# Side-chain replacements in an antibody Fv modelled against a halobacterial output domain

The target was a Halobacterial output domain-containing protein from Salinadaptatus halalkaliphilus, possibly a single domain of it. The binder was an antibody Fv. Every structure, and every gain or loss in binding described here, was estimated by computation rather than measured.

Target sequence: MSDPTESQSHTTTRPISERVIRAVASHEGRDPLDLEPPLYDAINPESLDALFKQDTVDGRLTFEWQGYRIDVTADGSVDLTKR

Starting design: VH: QVKLVQSGAEVKKPGASVKVSCKASGYTLTYSYTAWVRQAPGQGLEWIGEIYAGAGLTNYAQKFQGRATMTADTSTSTVYMELSSLRSEDTAVYYCARAEIYGTAFDVWGQGTTVTVSS VL: DIQMTQSPSSLSASVGDRVTITCQASQDISNYLNWYQQKPGKAPKLLIYYASRLQSGVPSRFSGSGSGTDYTFTISSLQPEDIATYYCQQSYDYPYTFGGGTKVEIK

Numbering runs sequentially along each chain, not by an antibody scheme. Residues marked heavy or light belong to the binder, and all others to the target.

The starting design lay across the loop at Thr13 to Pro15, the helix that follows it, and the stretch from Arg30 to Asp34. Heavy CDR-H2 covered the loop, while heavy Tyr33 and heavy Tyr102 hydrogen-bonded to Glu18 and Ser17 on the helix. Light CDR-L3 met Arg14 and Arg22, and light Arg53 formed salt bridges with Asp31 and Asp34.

Each trial was built on and compared with the best design so far, called the baseline. Replacements were carried forward only where stated.

## Around Arg22 and Leu33

Trial 1 combined light Y49K and light S91D. Light Tyr49, in the framework, had grazed Asp31 and Leu33, and the backbone of light Ser91 had hydrogen-bonded to Arg22. By prediction, the pair probably impaired binding severely. The variant could not be placed reliably on the target, leaving no contacts to explain the loss.

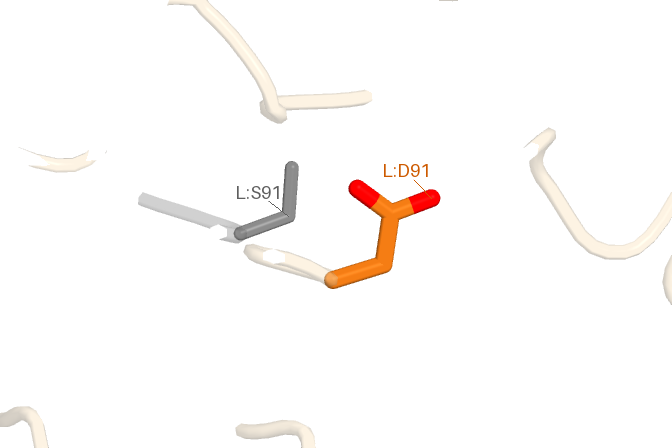
Light S91D, with no target residue near enough to draw; close-ups show old side chains in gray, new ones in orange and target residues in blue. Throughout, dashed lines are the polar contacts of just the one model drawn; the description keeps to bonds found in a majority of the models.

Trial 2 made heavy Y102E, heavy G103L and light Y49K. In CDR-H3, heavy Tyr102 had bonded to Ser17 and rested against Glu18 and Ile21, while heavy Gly103 had only brushed Leu33. Introducing the three increased predicted affinity, and they entered the baseline. The binder settled differently, with heavy Glu102 against Ile21 and Leu33, heavy Leu103 against Pro32 and Leu33, and heavy Thr104 newly bonded to Arg22. Light Lys49 stayed peripheral. Covering a nonpolar patch with leucine plausibly helped, although no replacement was tested alone.

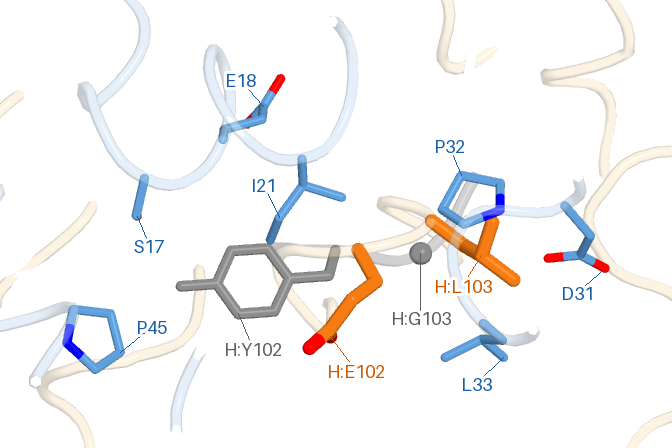
Heavy Y102E and G103L with target Ser17, Glu18, Ile21, Pro32 and Leu33.

Trial 3 made heavy Y52S, heavy L103G and light R53G. Heavy Tyr52 had touched Pro15 and bonded to Asp49, heavy Leu103 had covered Pro32 and Leu33, and light Arg53 had paired with Asp31 and Asp34. With these replacements, the modelled binder held the target far less firmly. All three small residues made only glancing contact, suggesting that too much packing and charge pairing had been removed together.

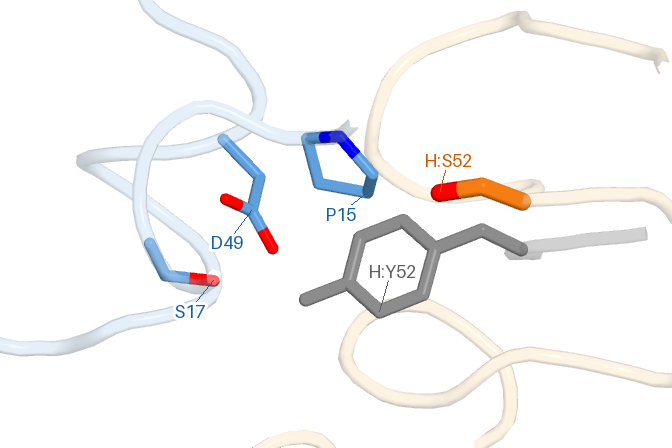
Heavy Y52S with target Pro15, Ser17 and Asp49.

## Arg14, Glu18 and the CDR-L3 loop

Trial 4 made heavy Y33S, light S91D and light Y96D. Heavy Tyr33 had contacted Pro15 and bonded to Glu18, light Ser91 had held Arg22 through its backbone, and light Tyr96 had bonded to Arg14. The variant was predicted to bind far more loosely. Light Asp91 and light Asp96 formed salt bridges with Arg22 and Arg14 respectively, but heavy Ser33 lost steady contact with the target. The missing aromatic ring may have outweighed the new charge pairs.

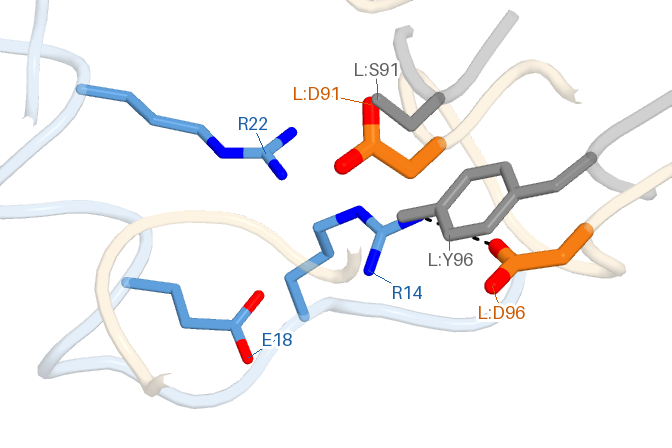
Light S91D and Y96D with target Arg14, Glu18 and Arg22.

Trial 5 paired heavy G54T with light S91D. Heavy Gly54, in CDR-H2, had skimmed Ala50, and light Ser91 still had its backbone bond to Arg22. With both in place, computed binding rose, and both were carried forward. Heavy Thr54 reached Glu46, and light Asp91 kept the backbone bond, though CDR-H3 lost some helix contact. Added surface at the threonine or an acid near the target's arginines may have helped. The two light-chain replacements of trial 1 were now both present, so their effect evidently depended on context.

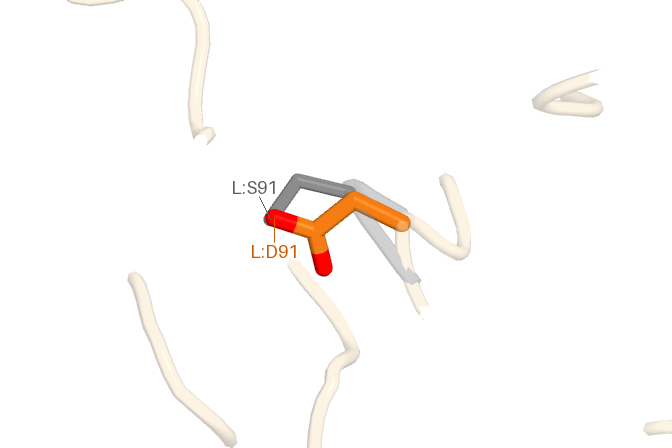
Light S91D, with no target residue within drawing distance.

## CDR-L2 and the heavy-chain loops

Trial 6 made heavy T30K, heavy L103I and light R53K. Heavy Thr30 had lain at the fringe near Glu46, heavy Leu103 against Pro32 and Leu33, and light Arg53 against Leu33 and its two aspartate partners. According to the prediction, the set probably weakened binding greatly. Light Lys53 kept both salt bridges but not the packing, and the bonds from heavy Tyr52 to Asp49 and heavy Thr104 to Arg22 disappeared. The other two positions kept their contacts. Preserving charge and hydrophobicity was apparently not enough.

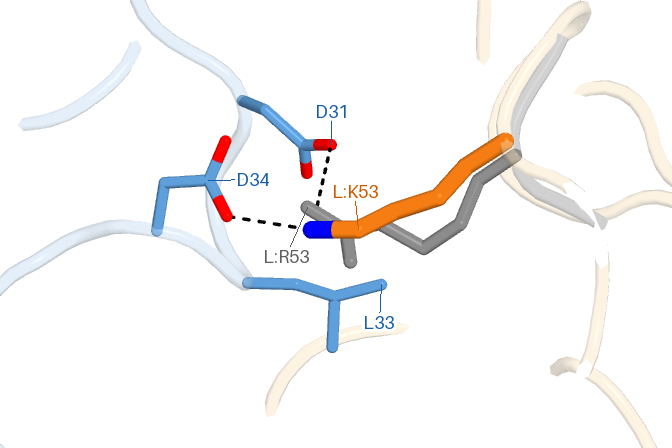
Light R53K with target Asp31, Leu33 and Asp34.

Trial 7 replaced three tyrosines through heavy Y52M, light Y50L and light Y96L. These had engaged Pro15 and Asp49, Asp31 and Pro32, and Arg14, respectively. Introducing them decreased predicted affinity. The binder moved, heavy Met52 lay against Glu46, and light Leu50 kept its neighbours, while light Leu96 scarcely reached Arg14. Heavy Glu50 also came close to Glu18. Lost hydroxyl bonds and this meeting of like charges were plausible costs.

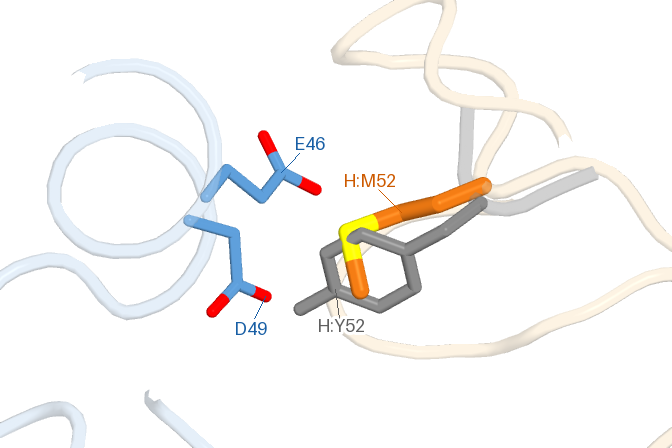
Heavy Y52M with target Glu46 and Asp49, the earlier binder superimposed on the new pose.

Trial 8 made heavy I101N, heavy E102M and light Y32E. The original residues had rested against Glu18, Leu33 and Arg22, respectively. With this set, the binder was expected to hold the target much less firmly. No dependable binding arrangement emerged, so the cause could not be located. An acid placed near Arg22 was evidently no guarantee of a gain.

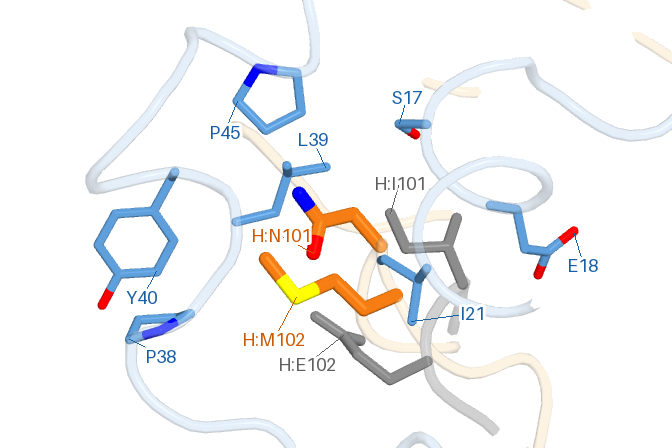
Heavy E102M and I101N with target residues including Ser17, Glu18, Ile21 and Pro45.

Trial 9 made heavy T30E, heavy Y33W and heavy L103I. Heavy Thr30 had been marginal to Glu46, heavy Tyr33 had met Pro15 and Glu18, and heavy Leu103 had covered Pro32 and Leu33. Once these were introduced, the modelled binder bound more loosely. Each new residue kept its predecessor's contacts, but heavy Thr104 and light Tyr92 lost their bonds to Arg22. The heavy Thr104 bond had also vanished in trial 6, hinting that the branched isoleucine disturbed its neighbour.

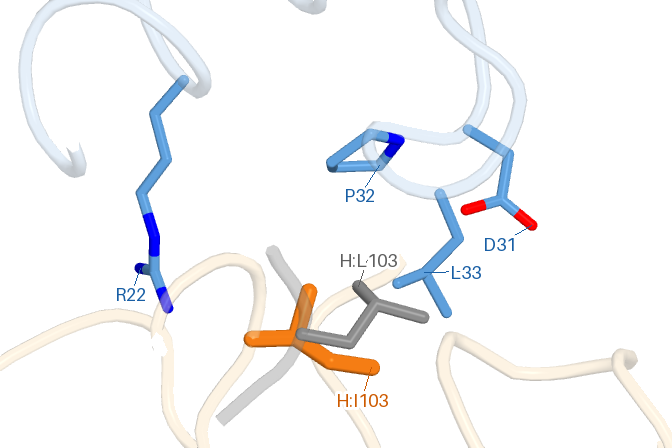
Heavy L103I with target Arg22, Asp31, Pro32 and Leu33.

Trial 10 made heavy A55S, heavy L57F and light Y32L. Heavy Ala55 had brushed Asp49 and Lys53, heavy Leu57 had lain on Pro15, and light Tyr32 against Arg22. With these in place, predicted binding fell steeply. As in trial 8, which also removed light Tyr32, the complex could not be modelled with confidence. That ring may have provided a surface for the arginine side chain to rest on.

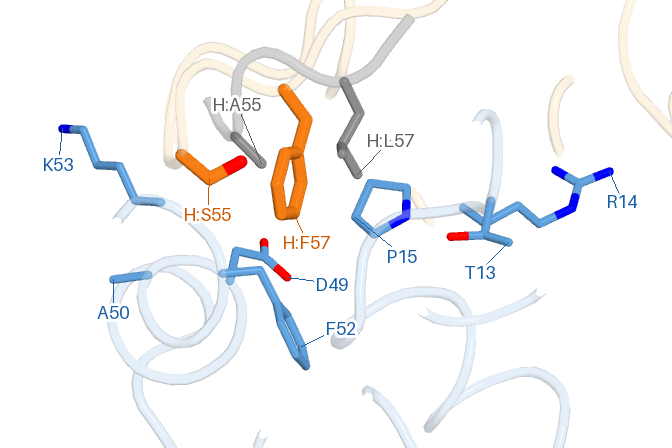
Heavy L57F and A55S with target residues including Arg14, Pro15, Asp49 and Lys53.

## The Asp31 to Asp34 stretch

Trial 11 made heavy Y31R, light Y50W and light R53I. Heavy Tyr31 had touched Pro45, light Tyr50 had covered Asp31 and Pro32, and light Arg53 had bridged Asp31 and Asp34. The prediction was that these probably impaired binding. Heavy Arg31 and light Trp50 retained their contacts, whereas light Ile53 merely leaned on Asp31. The lost salt bridges were the likeliest cause.

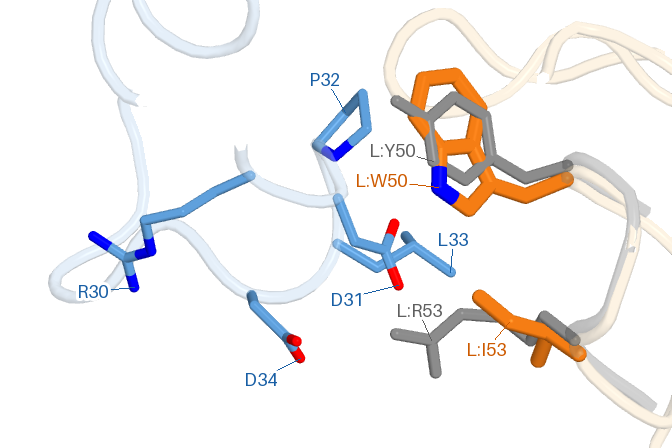
Light Y50W and R53I with target Arg30 through Asp34.

Trial 12 made heavy L57S, light Y32E and light R53K, at positions that had contacted Pro15, Arg22 and the aspartate pair, respectively. Introducing them sharply decreased computed affinity. Once again a variant lacking light Tyr32 had no trustworthy placement, which strengthened the case for that ring without isolating it.

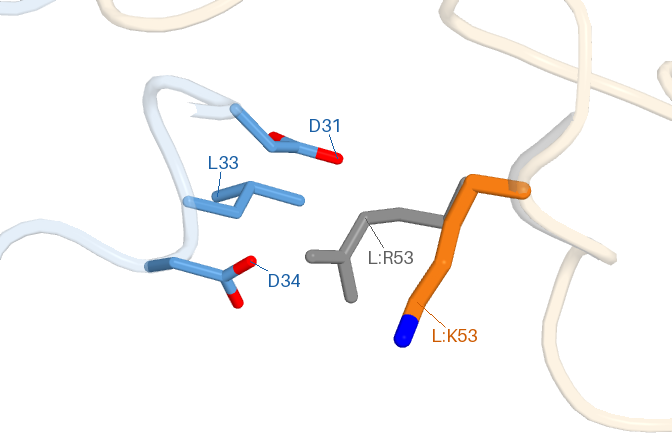
Light R53K with target Asp31, Leu33 and Asp34, the variant superimposed on the earlier design's pose.

Trial 13 made heavy Y33H, heavy A55T and light Y50I. Heavy Tyr33 had engaged Pro15 and Glu18, heavy Ala55 had just reached Asp49 and Lys53, and light Tyr50 had covered Asp31 and Pro32. With these replacements, the modelled binder held the target less firmly. Heavy His33 and light Ile50 kept the same partners, and heavy Thr55 made fuller contact, while heavy Thr54 left Glu46 and heavy Glu102 left Leu33. These modest changes did not clearly explain the loss.

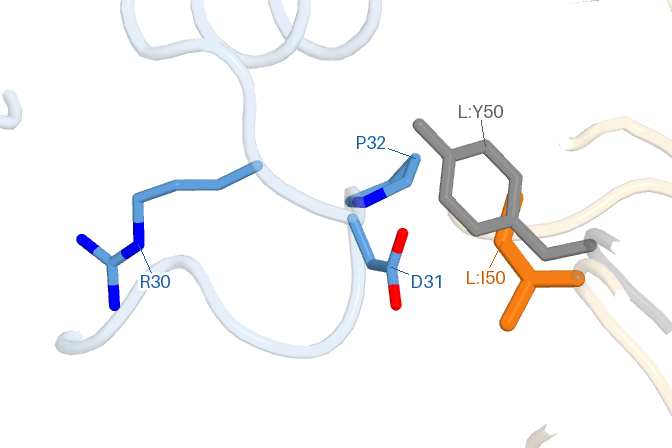
Light Y50I with target Arg30, Asp31 and Pro32.

Trial 14 made light Y50L, light D91N and light Y94I. Light Tyr50 had lain over Asp31 and Pro32, light Asp91 had bonded to Arg22 through its backbone, and light Tyr94 had flanked Arg14. The variant was predicted to bind much more loosely. Light Leu50 additionally reached Leu33 and light Asn91 kept the backbone bond, but light Ile94 and light Tyr96 both let go of Arg14. A weaker hold on that arginine probably contributed.

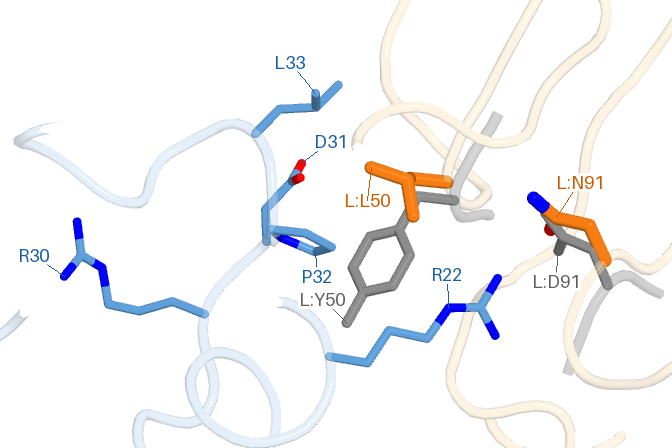
Light Y50L and D91N with target Arg22 and Arg30 through Leu33.

Trial 15 paired heavy T58S with light R53M. Heavy Thr58 had only grazed Thr13, whereas light Arg53 had bridged Asp31 and Asp34 beside Leu33. With the pair in place, computed binding dropped heavily. Heavy Ser58 made no lasting contact, and light Met53 kept only Leu33. Because the threonine had touched so little, the missing positive charge was the more likely cause.

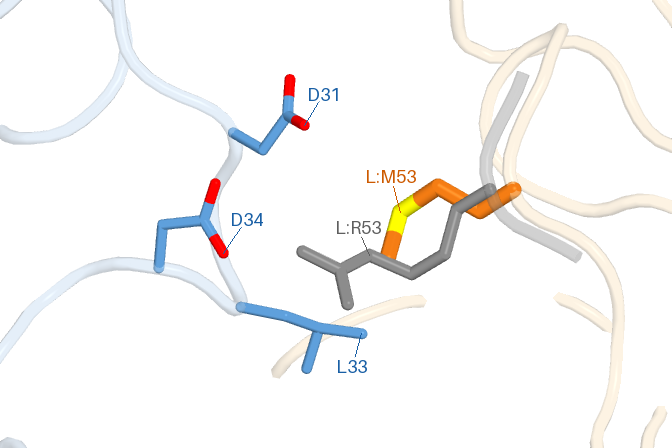
Light R53M with target Asp31, Leu33 and Asp34.

## The Ser9 to Arg14 loop and the adjoining helix

Trial 16 made heavy L29K, light Q55H and light Y96D. Neither heavy Leu29 nor light Gln55 had steadily touched the target, and light Tyr96 had hydrogen-bonded to Arg14. By prediction, the set probably improved binding, and it joined the baseline. Light Asp96 formed a salt bridge with Arg14, while the other two stayed out of contact. The binder repositioned, with heavy Tyr33 switching from Glu18 to Arg14, heavy Tyr52 from Asp49 to Glu18, and heavy Tyr31 bonding to Asp49. Charge pairing plausibly helped here, where, unlike in trial 4, heavy Tyr33 remained, but indirect effects of the other replacements could not be excluded.

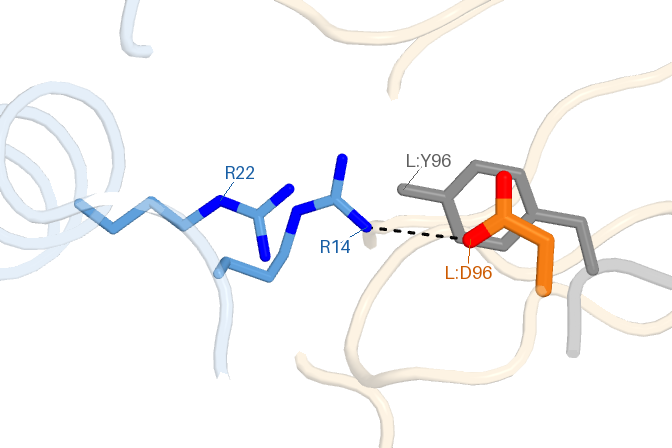
Light Y96D with target Arg14 and Arg22.

Trial 17 made heavy Y52K, heavy I101F and heavy T104E. Heavy Tyr52 had met Pro15 and Glu18, heavy Ile101 had sat among Glu18, Ile21 and Pro45, and heavy Thr104 had touched Glu18 and bonded to Arg22. Introducing the three greatly decreased predicted affinity. In an altered orientation, heavy Lys52 paired with Asp49, heavy Phe101 stayed near Ile21 and Pro45, and heavy Glu104 paired with Arg14 but approached Glu18. Heavy Tyr33 and heavy Glu50 lost Arg14. The new salt bridges seemed to bring repulsion and displace existing bonds.

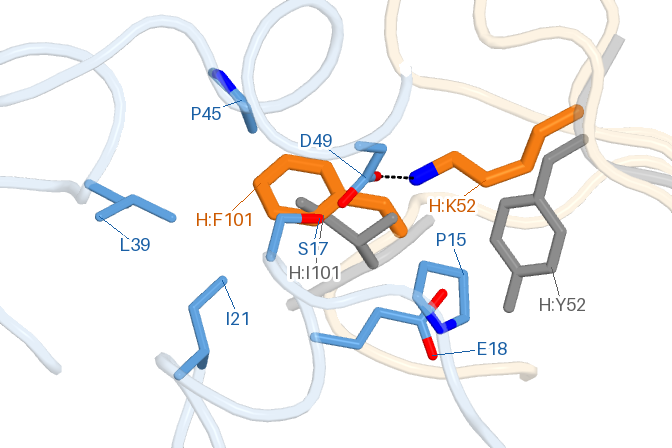
Heavy I101F and Y52K with target residues including Pro15, Ile21, Pro45 and Asp49.

Trial 18 paired heavy N59L with heavy T104Y. Heavy Asn59 had lain along His10 and bonded to the Thr11 backbone, and heavy Thr104 had bonded to Arg22. With both, the modelled binder held the target less firmly. Heavy Tyr104 spread over Ile21, Arg22 and Pro32 without that bond. Heavy Leu59 made only faint contact, and neighbouring backbone bonds to Ser9 and His10 were lost. The added packing apparently did not repay the lost hydrogen bonds.

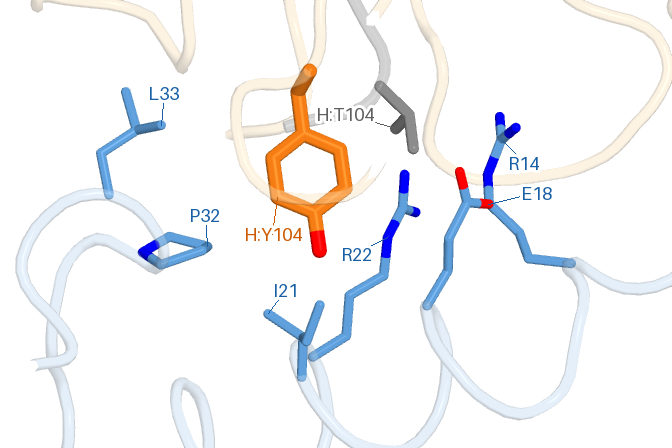
Heavy T104Y with target residues including Glu18, Ile21, Arg22 and Pro32.

## The resulting interface

The best design was the baseline from trial 16. It carried heavy L29K, G54T, Y102E and G103L, and light Y49K, Q55H, S91D and Y96D. Its interface was confidently modelled, and it was predicted to bind far better than the starting design.

Final design: VH: QVKLVQSGAEVKKPGASVKVSCKASGYTKTYSYTAWVRQAPGQGLEWIGEIYATAGLTNYAQKFQGRATMTADTSTSTVYMELSSLRSEDTAVYYCARAEIELTAFDVWGQGTTVTVSS VL: DIQMTQSPSSLSASVGDRVTITCQASQDISNYLNWYQQKPGKAPKLLIKYASRLHSGVPSRFSGSGSGTDYTFTISSLQPEDIATYYCQQDYDYPDTFGGGTKVEIK

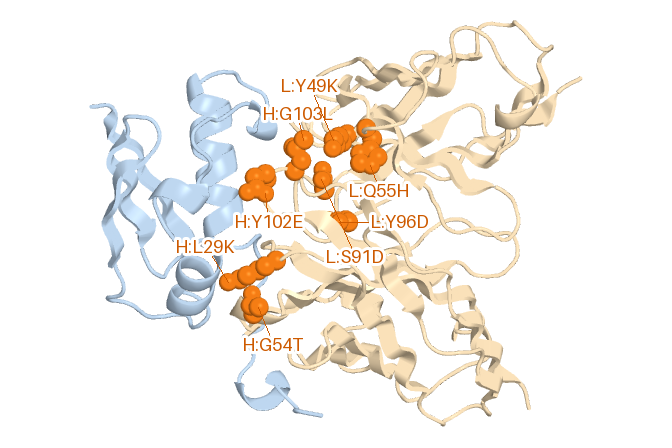
The whole final complex, with the target in pale blue, the binder in pale orange and side chains differing from the start as orange spheres.

Because replacements were always tested in groups, the preferences at individual positions remained inferences. The predictions favored matching the target's charges at two sites. Arg14 was held by light Asp96 and heavy Glu50, supported by heavy Tyr33 and light Tyr94. Asp31 and Asp34 were best met by light Arg53, and every variant that replaced it fared worse, even with lysine.

At Arg22, the predictions favored the ring of light Tyr32, a hydrogen bond from the small heavy Thr104, and backbone bonds from light Asp91 and light Tyr92. Pro32 and Leu33 suited heavy Leu103, with light Tyr50 alongside, and Ile21 and Pro45 suited the nonpolar heavy Ile101. Heavy Tyr52 and heavy Tyr31 combined packing with hydrogen bonds to Glu18 and Asp49. The Ser9 to Thr11 segment was held by CDR-H2 backbone bonds and the polar heavy Asn59.

The predictions argued against shrinking the interface tyrosines to small side chains, bringing an acid close to Glu18, or trading established hydrogen bonds for hydrophobic bulk. New salt bridges were favored only when the surrounding aromatic contacts were retained.